# Nanobody mutations against a bacterial RNA methyltransferase

A loop phenylalanine, surrounded by hydrophobic residues of the starting nanobody, distinguished the site on this bacterial RNA methyltransferase. All structures and outcomes here were computed, not measured.

Target sequence: MAYDEGLSFRVEEILADTSAFIAKKMFGGIGYLFRGNMTCGVIQNALIVRLSQQDYQTALQKPNTRKFEMTGKEMRGWLLVDPDGTSDDNDLKNWINSALQFSATLPPK

Starting binder sequence: QVQLQESGGGLVQAGGSLRLSCAASGRTFSIDAMGWFRQAPGKEREFVTAINRRNEVLNYADSVKGRFTISRDNAKNTAYLQMNSLKPEDTAVYYCAGLVVRDGNFGDYEEYWGQGTQVTVSS

Predicted starting complex, target first:
Amino acid sequence: MAYDEGLSFRVEEILADTSAFIAKKMFGGIGYLFRGNMTCGVIQNALIVRLSQQDYQTALQKPNTRKFEMTGKEMRGWLLVDPDGTSDDNDLKNWINSALQFSATLPPK
Amino acid sequence: QVQLQESGGGLVQAGGSLRLSCAASGRTFSIDAMGWFRQAPGKEREFVTAINRRNEVLNYADSVKGRFTISRDNAKNTAYLQMNSLKPEDTAVYYCAGLVVRDGNFGDYEEYWGQGTQVTVSS
């Protein structure tokens, strides 16, 4: 597989208590959409999360984070978290909850 | 208004090689990422590989690593998939996909898909 299925399983377990998520395979990973807006996902061995601009800028200063550059340019608001940042279940939950908080502010598509 | 057209598919013996091409046309040629997916009969479409506009490979599916190589020619708006050491399990319809990101902020983006090209690997 092009992405870590163990990580995607853990993400799906956390999302199971939240309604209306749709999984979609995309460009080397899997994305999870809330009401048509991508919220988080897995690409290779990393978690991808979509955050507010403020949280994105703060999160880039943390260890185990990097910009998401699928397009060859920065996609502002989209953050990759490497395995050392997701190995702990609470850390993974915190990242997903931050993405959910932002996704909840977006109009449905 | 972006159209993707695959070419280069066909029948090949196991161990052989094929080179697929995906030419983009239309009014918008700023394709931020191009990639290849494949679908075997009775299976879901699966990711093969993708490359961004700076010619950096994003990923390869584990099943093709070391055998397939993606490249792109931005001047021609064309992506290529070199498939070496082909196996019968590589038999599938291969689809080209393109991603265009609008506005760069919170990620309005569009996906474009080609019609697919058949690759058949006989034993």

Numbering is sequential along each chain rather than by an antibody scheme. All mutations were in the binder, each pair made on the best design so far, initially the starting one.

## Design 1

The binder received threonine in place of Asp32 and leucine in place of Gly104, and predicted binding was impaired. In CDR1, Asp32 had packed against target Thr71 and formed a salt bridge with target Lys73; Gly104, in CDR3, had only grazed the target. The mutant could not be placed reliably, leaving the cause uncertain.

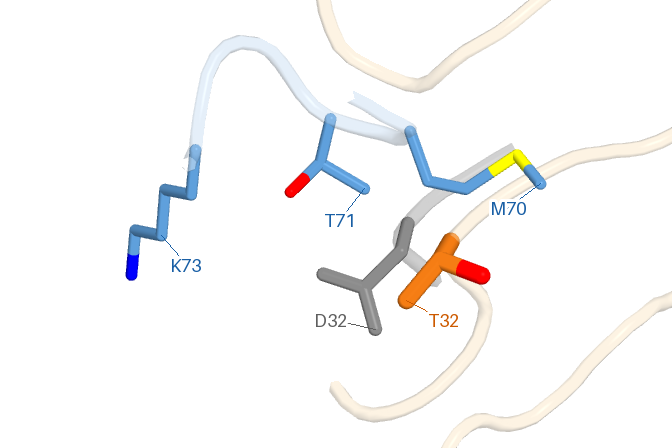
Threonine (orange) in place of Asp32 (gray), with target Met70, Thr71 and Lys73 (blue). These views use one predicted model apiece and draw its polar contacts as dashes; the text counts only contacts that most of the models share.

## Design 2

With histidine in place of Asp32 and alanine in place of Gly107, the modelled interaction was roughly preserved. His32 lost the salt bridge, but the Ala107 backbone hydrogen-bonded to target Arg50 and Trp78, perhaps compensating. Neither mutation was kept.

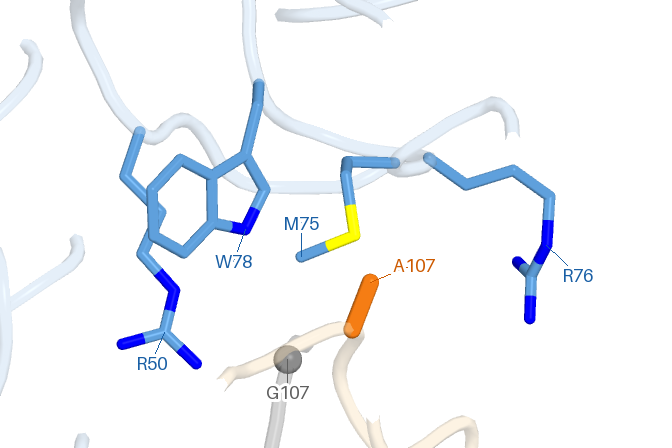
Alanine in place of Gly107, with target Arg50, Met75, Arg76 and Trp78.

## Design 3

Given leucine in place of Gly35 and alanine in place of Leu58, binding was expected to decrease. Leu35, like the glycine, only brushed target Phe27. In CDR2, Ala58 was probably too short to reach target Met70 as leucine had.

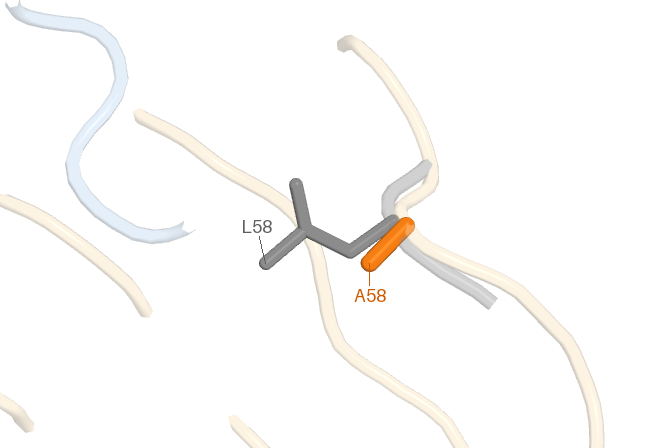
Alanine in place of Leu58, the old binder overlaid on the new pose, with no target residue near enough to draw.

## Design 4

Glutamate in place of Leu99 and tyrosine in place of Gly104 made little difference to predicted binding. Glu99 still touched target Phe27, and Tyr104 packed against target Lys73 and Met75. However, the pose shifted and binder Asp32 lost its contacts, possibly cancelling any gain. The pair was dropped.

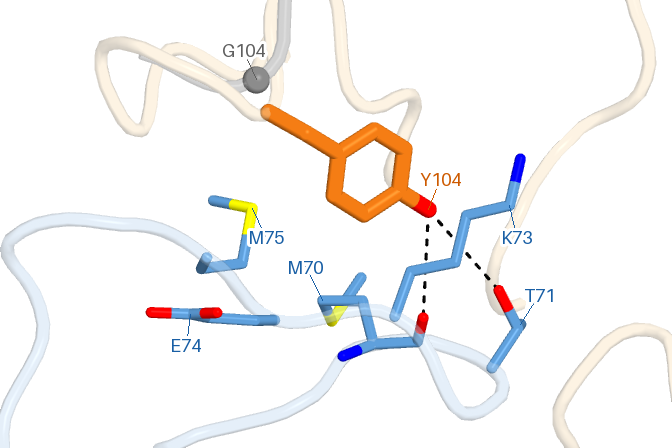
Tyrosine in place of Gly104, with target Met70, Lys73 and Met75.

## Design 5

The binder carrying isoleucine in place of Leu58 and proline in place of Phe106 gained predicted affinity. Ile58 maintained the contact with target Met70. Phe106 had rested against target Ser52, Gln53 and Phe102, whereas Pro106 settled among target Met38, Phe68, Met75 and Trp78, a hydrophobic patch that plausibly suited its compact ring. This became the best design so far.

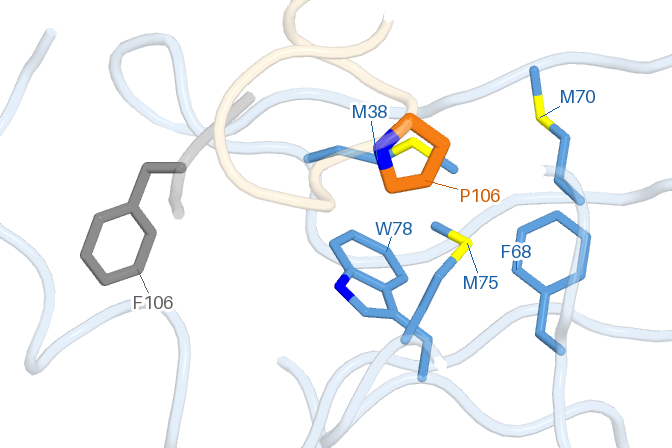
Proline in place of Phe106, the old binder overlaid on the new pose, with target Met38, Phe68, Met75 and Trp78.

## Design 6

With leucine in place of Gly98 and isoleucine in place of Leu99, the binder roughly matched the best design so far in computed binding. Ile99 still lay against target Phe27, which Leu98 hardly reached. The pose shifted, trading contacts elsewhere, and neither mutation was retained.

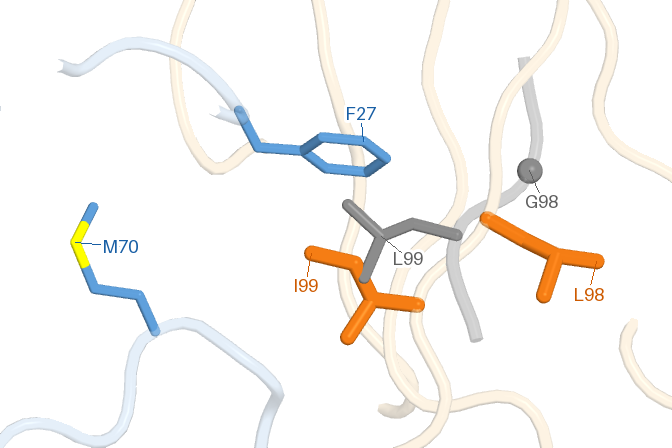
Leucine in place of Gly98 and isoleucine in place of Leu99, with target Phe27 and Met70.

## Design 7

The binder received aspartate in place of Asn105 and asparagine in place of Asp108, and predicted binding was enhanced. Where Asn105 had made only glancing contact, Asp105 hydrogen-bonded to the target Met38 backbone and packed against target Trp78. Asn108 gave up a salt bridge to target Lys109, but binder Asp105 and Asp103 now paired with that lysine, suggesting better-placed negative charge. Both mutations were carried forward.

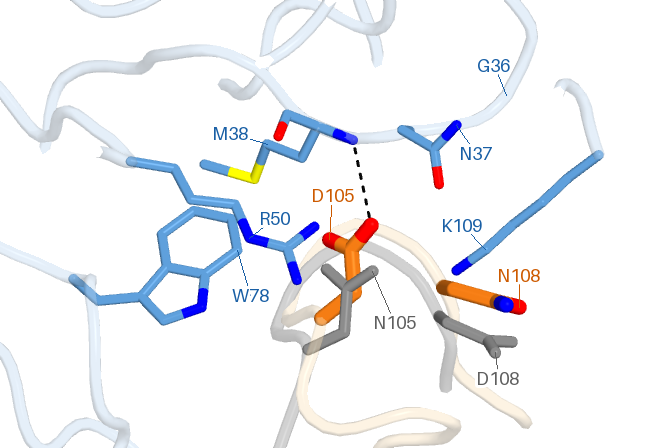
Aspartate in place of Asn105 and asparagine in place of Asp108, with target Met38, Trp78 and Lys109.

## Design 8

With methionine in place of Ala33 and lysine in place of Arg54, the modelled interaction was greatly weakened. Met33 extended alanine's contact with target Phe27 to Met70 and Thr71. Lys54, though still positive, lost arginine's salt bridge to target Glu69 and hydrogen bond to the target Gly72 backbone. Either mutation could have been responsible.

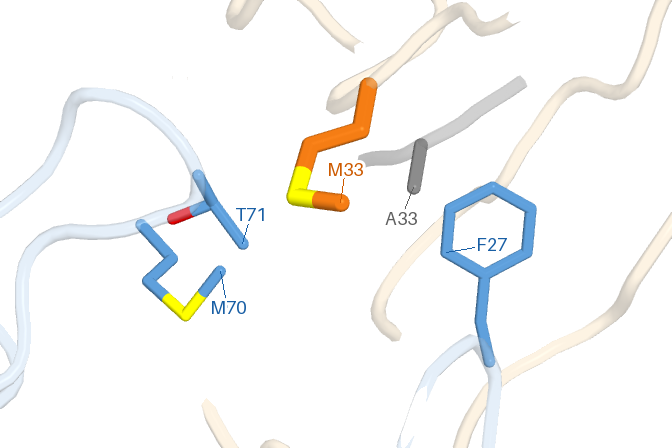
Methionine in place of Ala33, with target Phe27, Met70 and Thr71.

## Design 9

Given phenylalanine in place of Asn59 and aspartate in place of Gly104, binding was expected to fall sharply. Asp104 kept glycine's backbone hydrogen bond to target Trp78. Phe59 still touched target Ala2 and Gln44, but its ring could not reproduce asparagine's hydrogen bonds to the target backbone at Ala2 and Gly28, a likely cost.

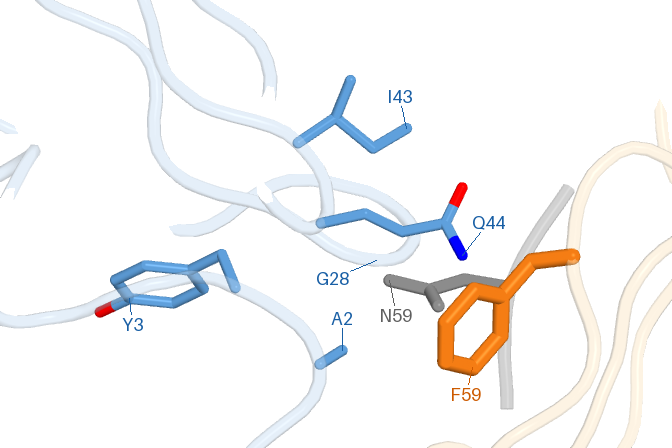
Phenylalanine in place of Asn59, with target Ala2, Gly28 and Gln44.

## Design 10

Tyrosine in place of Arg54 and glutamate in place of Asp105 brought a large loss of predicted binding. Like lysine, Tyr54 retained only the packing against target Gly72. The pose shifted, and Glu105 made no lasting contact, suggesting that charge alone could not replace aspartate's fit against target Met38 and Trp78.

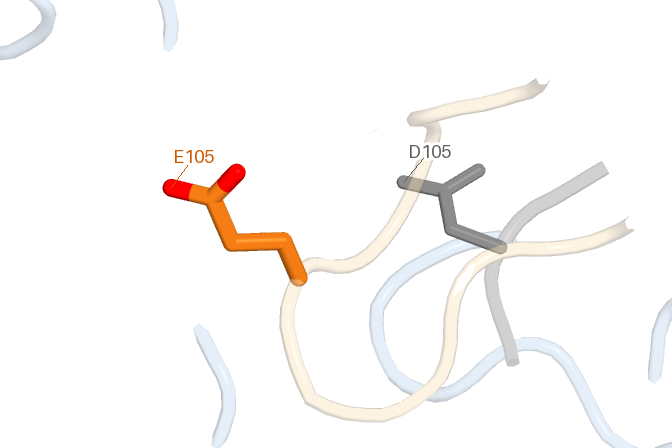
Glutamate in place of Asp105, the old binder overlaid on the new pose, with no target residue near enough to draw.

## Design 11

The binder carrying glycine in place of Asn52 and asparagine in place of Arg53 lost much predicted affinity. Asn53 removed a positive charge near target Lys73, but Gly52 surrendered most of asparagine's packing against target Thr71 and Gly72. Binder Asp32 also lost its salt bridge, so the hold on this target loop probably loosened.

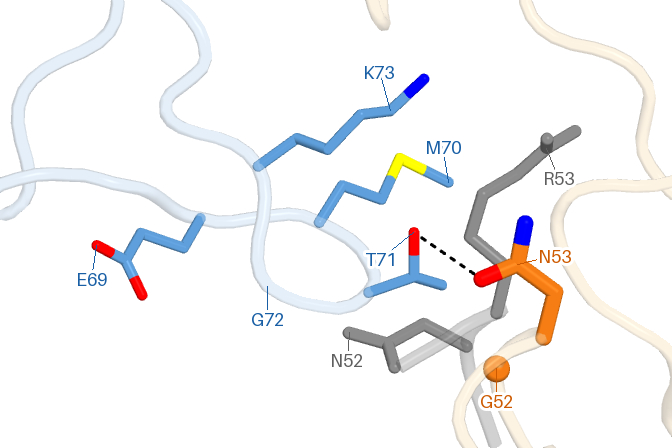
Glycine in place of Asn52 and asparagine in place of Arg53, with target Thr71, Gly72 and Lys73.

## Design 12

With leucine in place of Ala33 and alanine in place of Leu99, the binder outperformed the best design so far in computed binding. Both residues still touched target Phe27, and Leu33 also reached target Met70. Met33 had done so too, but alongside Lys54 and Leu99; here, the smaller Ala99 may have made room for a larger neighbour. Both mutations were adopted.

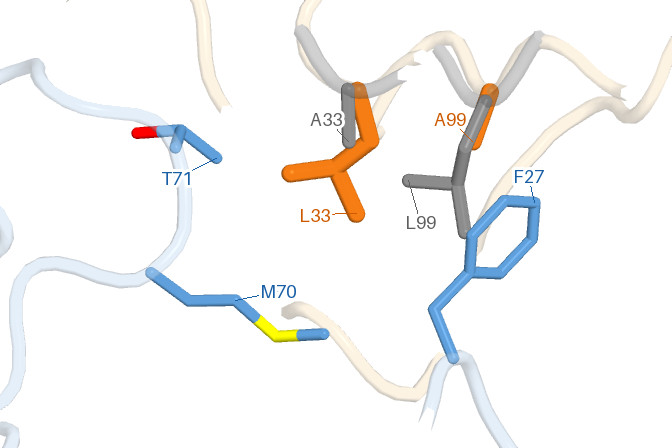
Leucine in place of Ala33 and alanine in place of Leu99, with target Phe27, Met70 and Thr71.

## Design 13

The binder received glycine in place of Asn55 and aspartate in place of Gly104, with no clear effect on predicted binding. Neither Asn55 nor Gly55 engaged the target persistently, and Asp104 preserved the backbone bond to target Trp78. Although not kept, Asp104 appeared tolerated, implicating Phe59 in design 9.

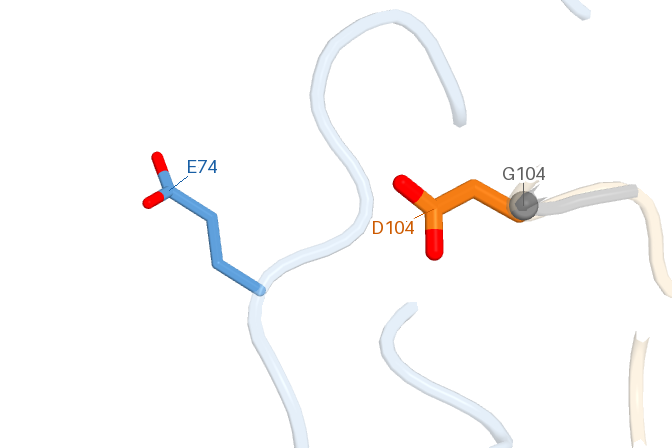
Aspartate in place of Gly104, with target Glu74.

## Design 14

With aspartate in place of Gly104 and histidine in place of Tyr109, the modelled interaction was severely weakened. His109 still packed against target Lys24 and Met26 but lost tyrosine's hydrogen bond to the target Lys25 backbone. Since Asp104 again kept its bond and had been tolerated in design 13, histidine was the likelier cause.

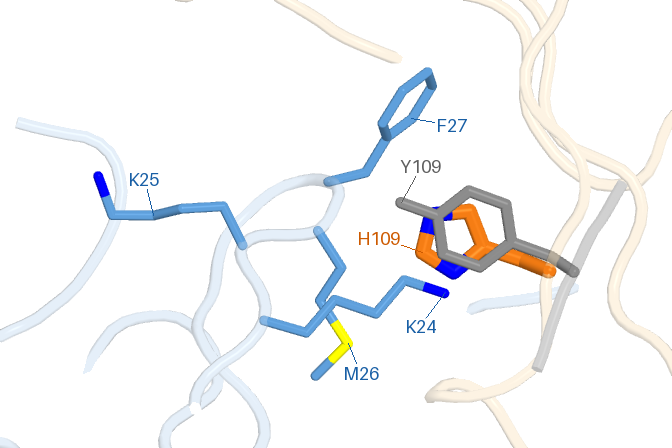
Histidine in place of Tyr109, with target Lys24, Lys25 and Met26.

## Design 15

Given asparagine in place of Asp32 and alanine in place of Pro106, binding was expected to drop steeply. Uncharged Asn32 lost the salt bridge to target Lys73, while Ala106 kept target Trp78 but exchanged Met75 for Met38. Because design 2 had tolerated losing that bridge, the loss of proline's rigidity may have contributed.

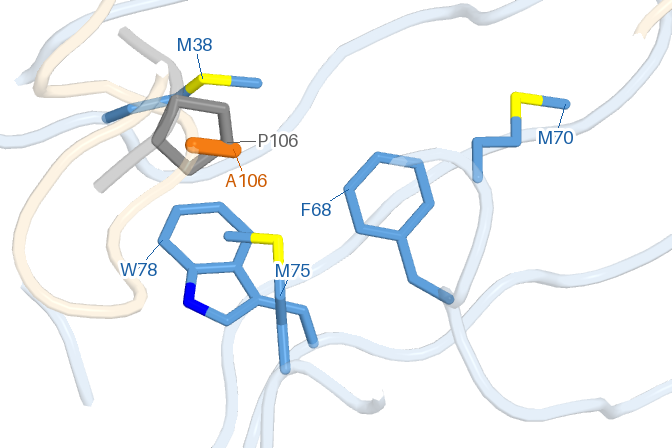
Alanine in place of Pro106, with target Met38, Met75 and Trp78.

## Design 16

Phenylalanine in place of Asp32 and glutamate in place of Gly107 were a major setback for predicted binding. Phe32 lost hold of target Thr71 and Lys73. Glu107 traded glycine's backbone hydrogen bond to target Lys24 for one to the target Met38 backbone and a salt bridge with target Arg50. The pose shifted, and these additions apparently could not compensate.

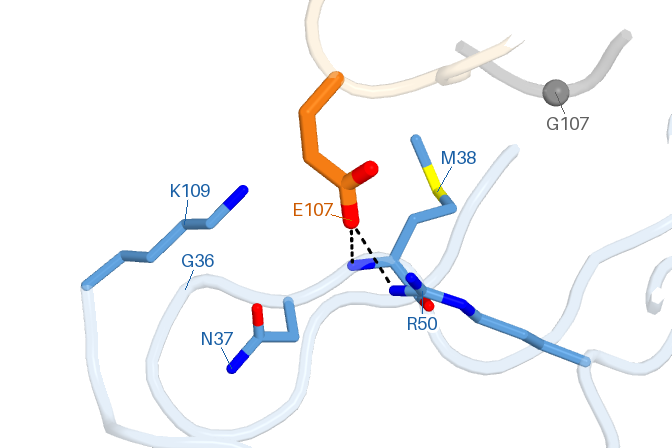
Glutamate in place of Gly107, the old binder overlaid on the new pose, with target Met38, Arg50 and Lys109.

## Final design and target preferences

Design 12 was best overall, with a confidently modelled interface and far better predicted binding than the start. It carried Leu33, Ile58, Ala99, Asp105, Pro106 and Asn108.

Final binder sequence: QVQLQESGGGLVQAGGSLRLSCAASGRTFSIDLMGWFRQAPGKEREFVTAINRRNEVINYADSVKGRFTISRDNAKNTAYLQMNSLKPEDTAVYYCAGAVVRDGDPGNYEEYWGQGTQVTVSS

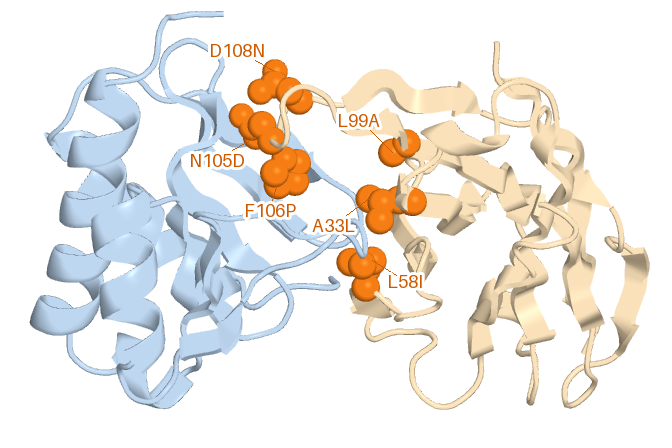
The final complex, with the target pale blue, the binder pale orange and side chains differing from the start as orange spheres.

Although mutations were paired and individual credit remained uncertain, the predictions favored hydrophobic cover for target Phe27 and Met70: binder Leu33 with a small Ala99, framework Phe37 and Phe47, and a branched residue at 58. In CDR3, they favored Pro106 against target Met75 and Trp78, the short Asp105 beside target Met38, and an acid at 103 facing target Lys109.

They also favored retaining binder Asn59 and Tyr109 for hydrogen bonds to the target backbone, and Asp32, Asn52 and Arg54 along the target's Thr71–Lys73 loop, although Arg54 finally retained only its packing. Changes to avoid, on these predictions, were those that removed such hydrogen bonds, shortened residue 58 or lengthened residue 105. Added bulk at 35, 98 or 104 showed no benefit.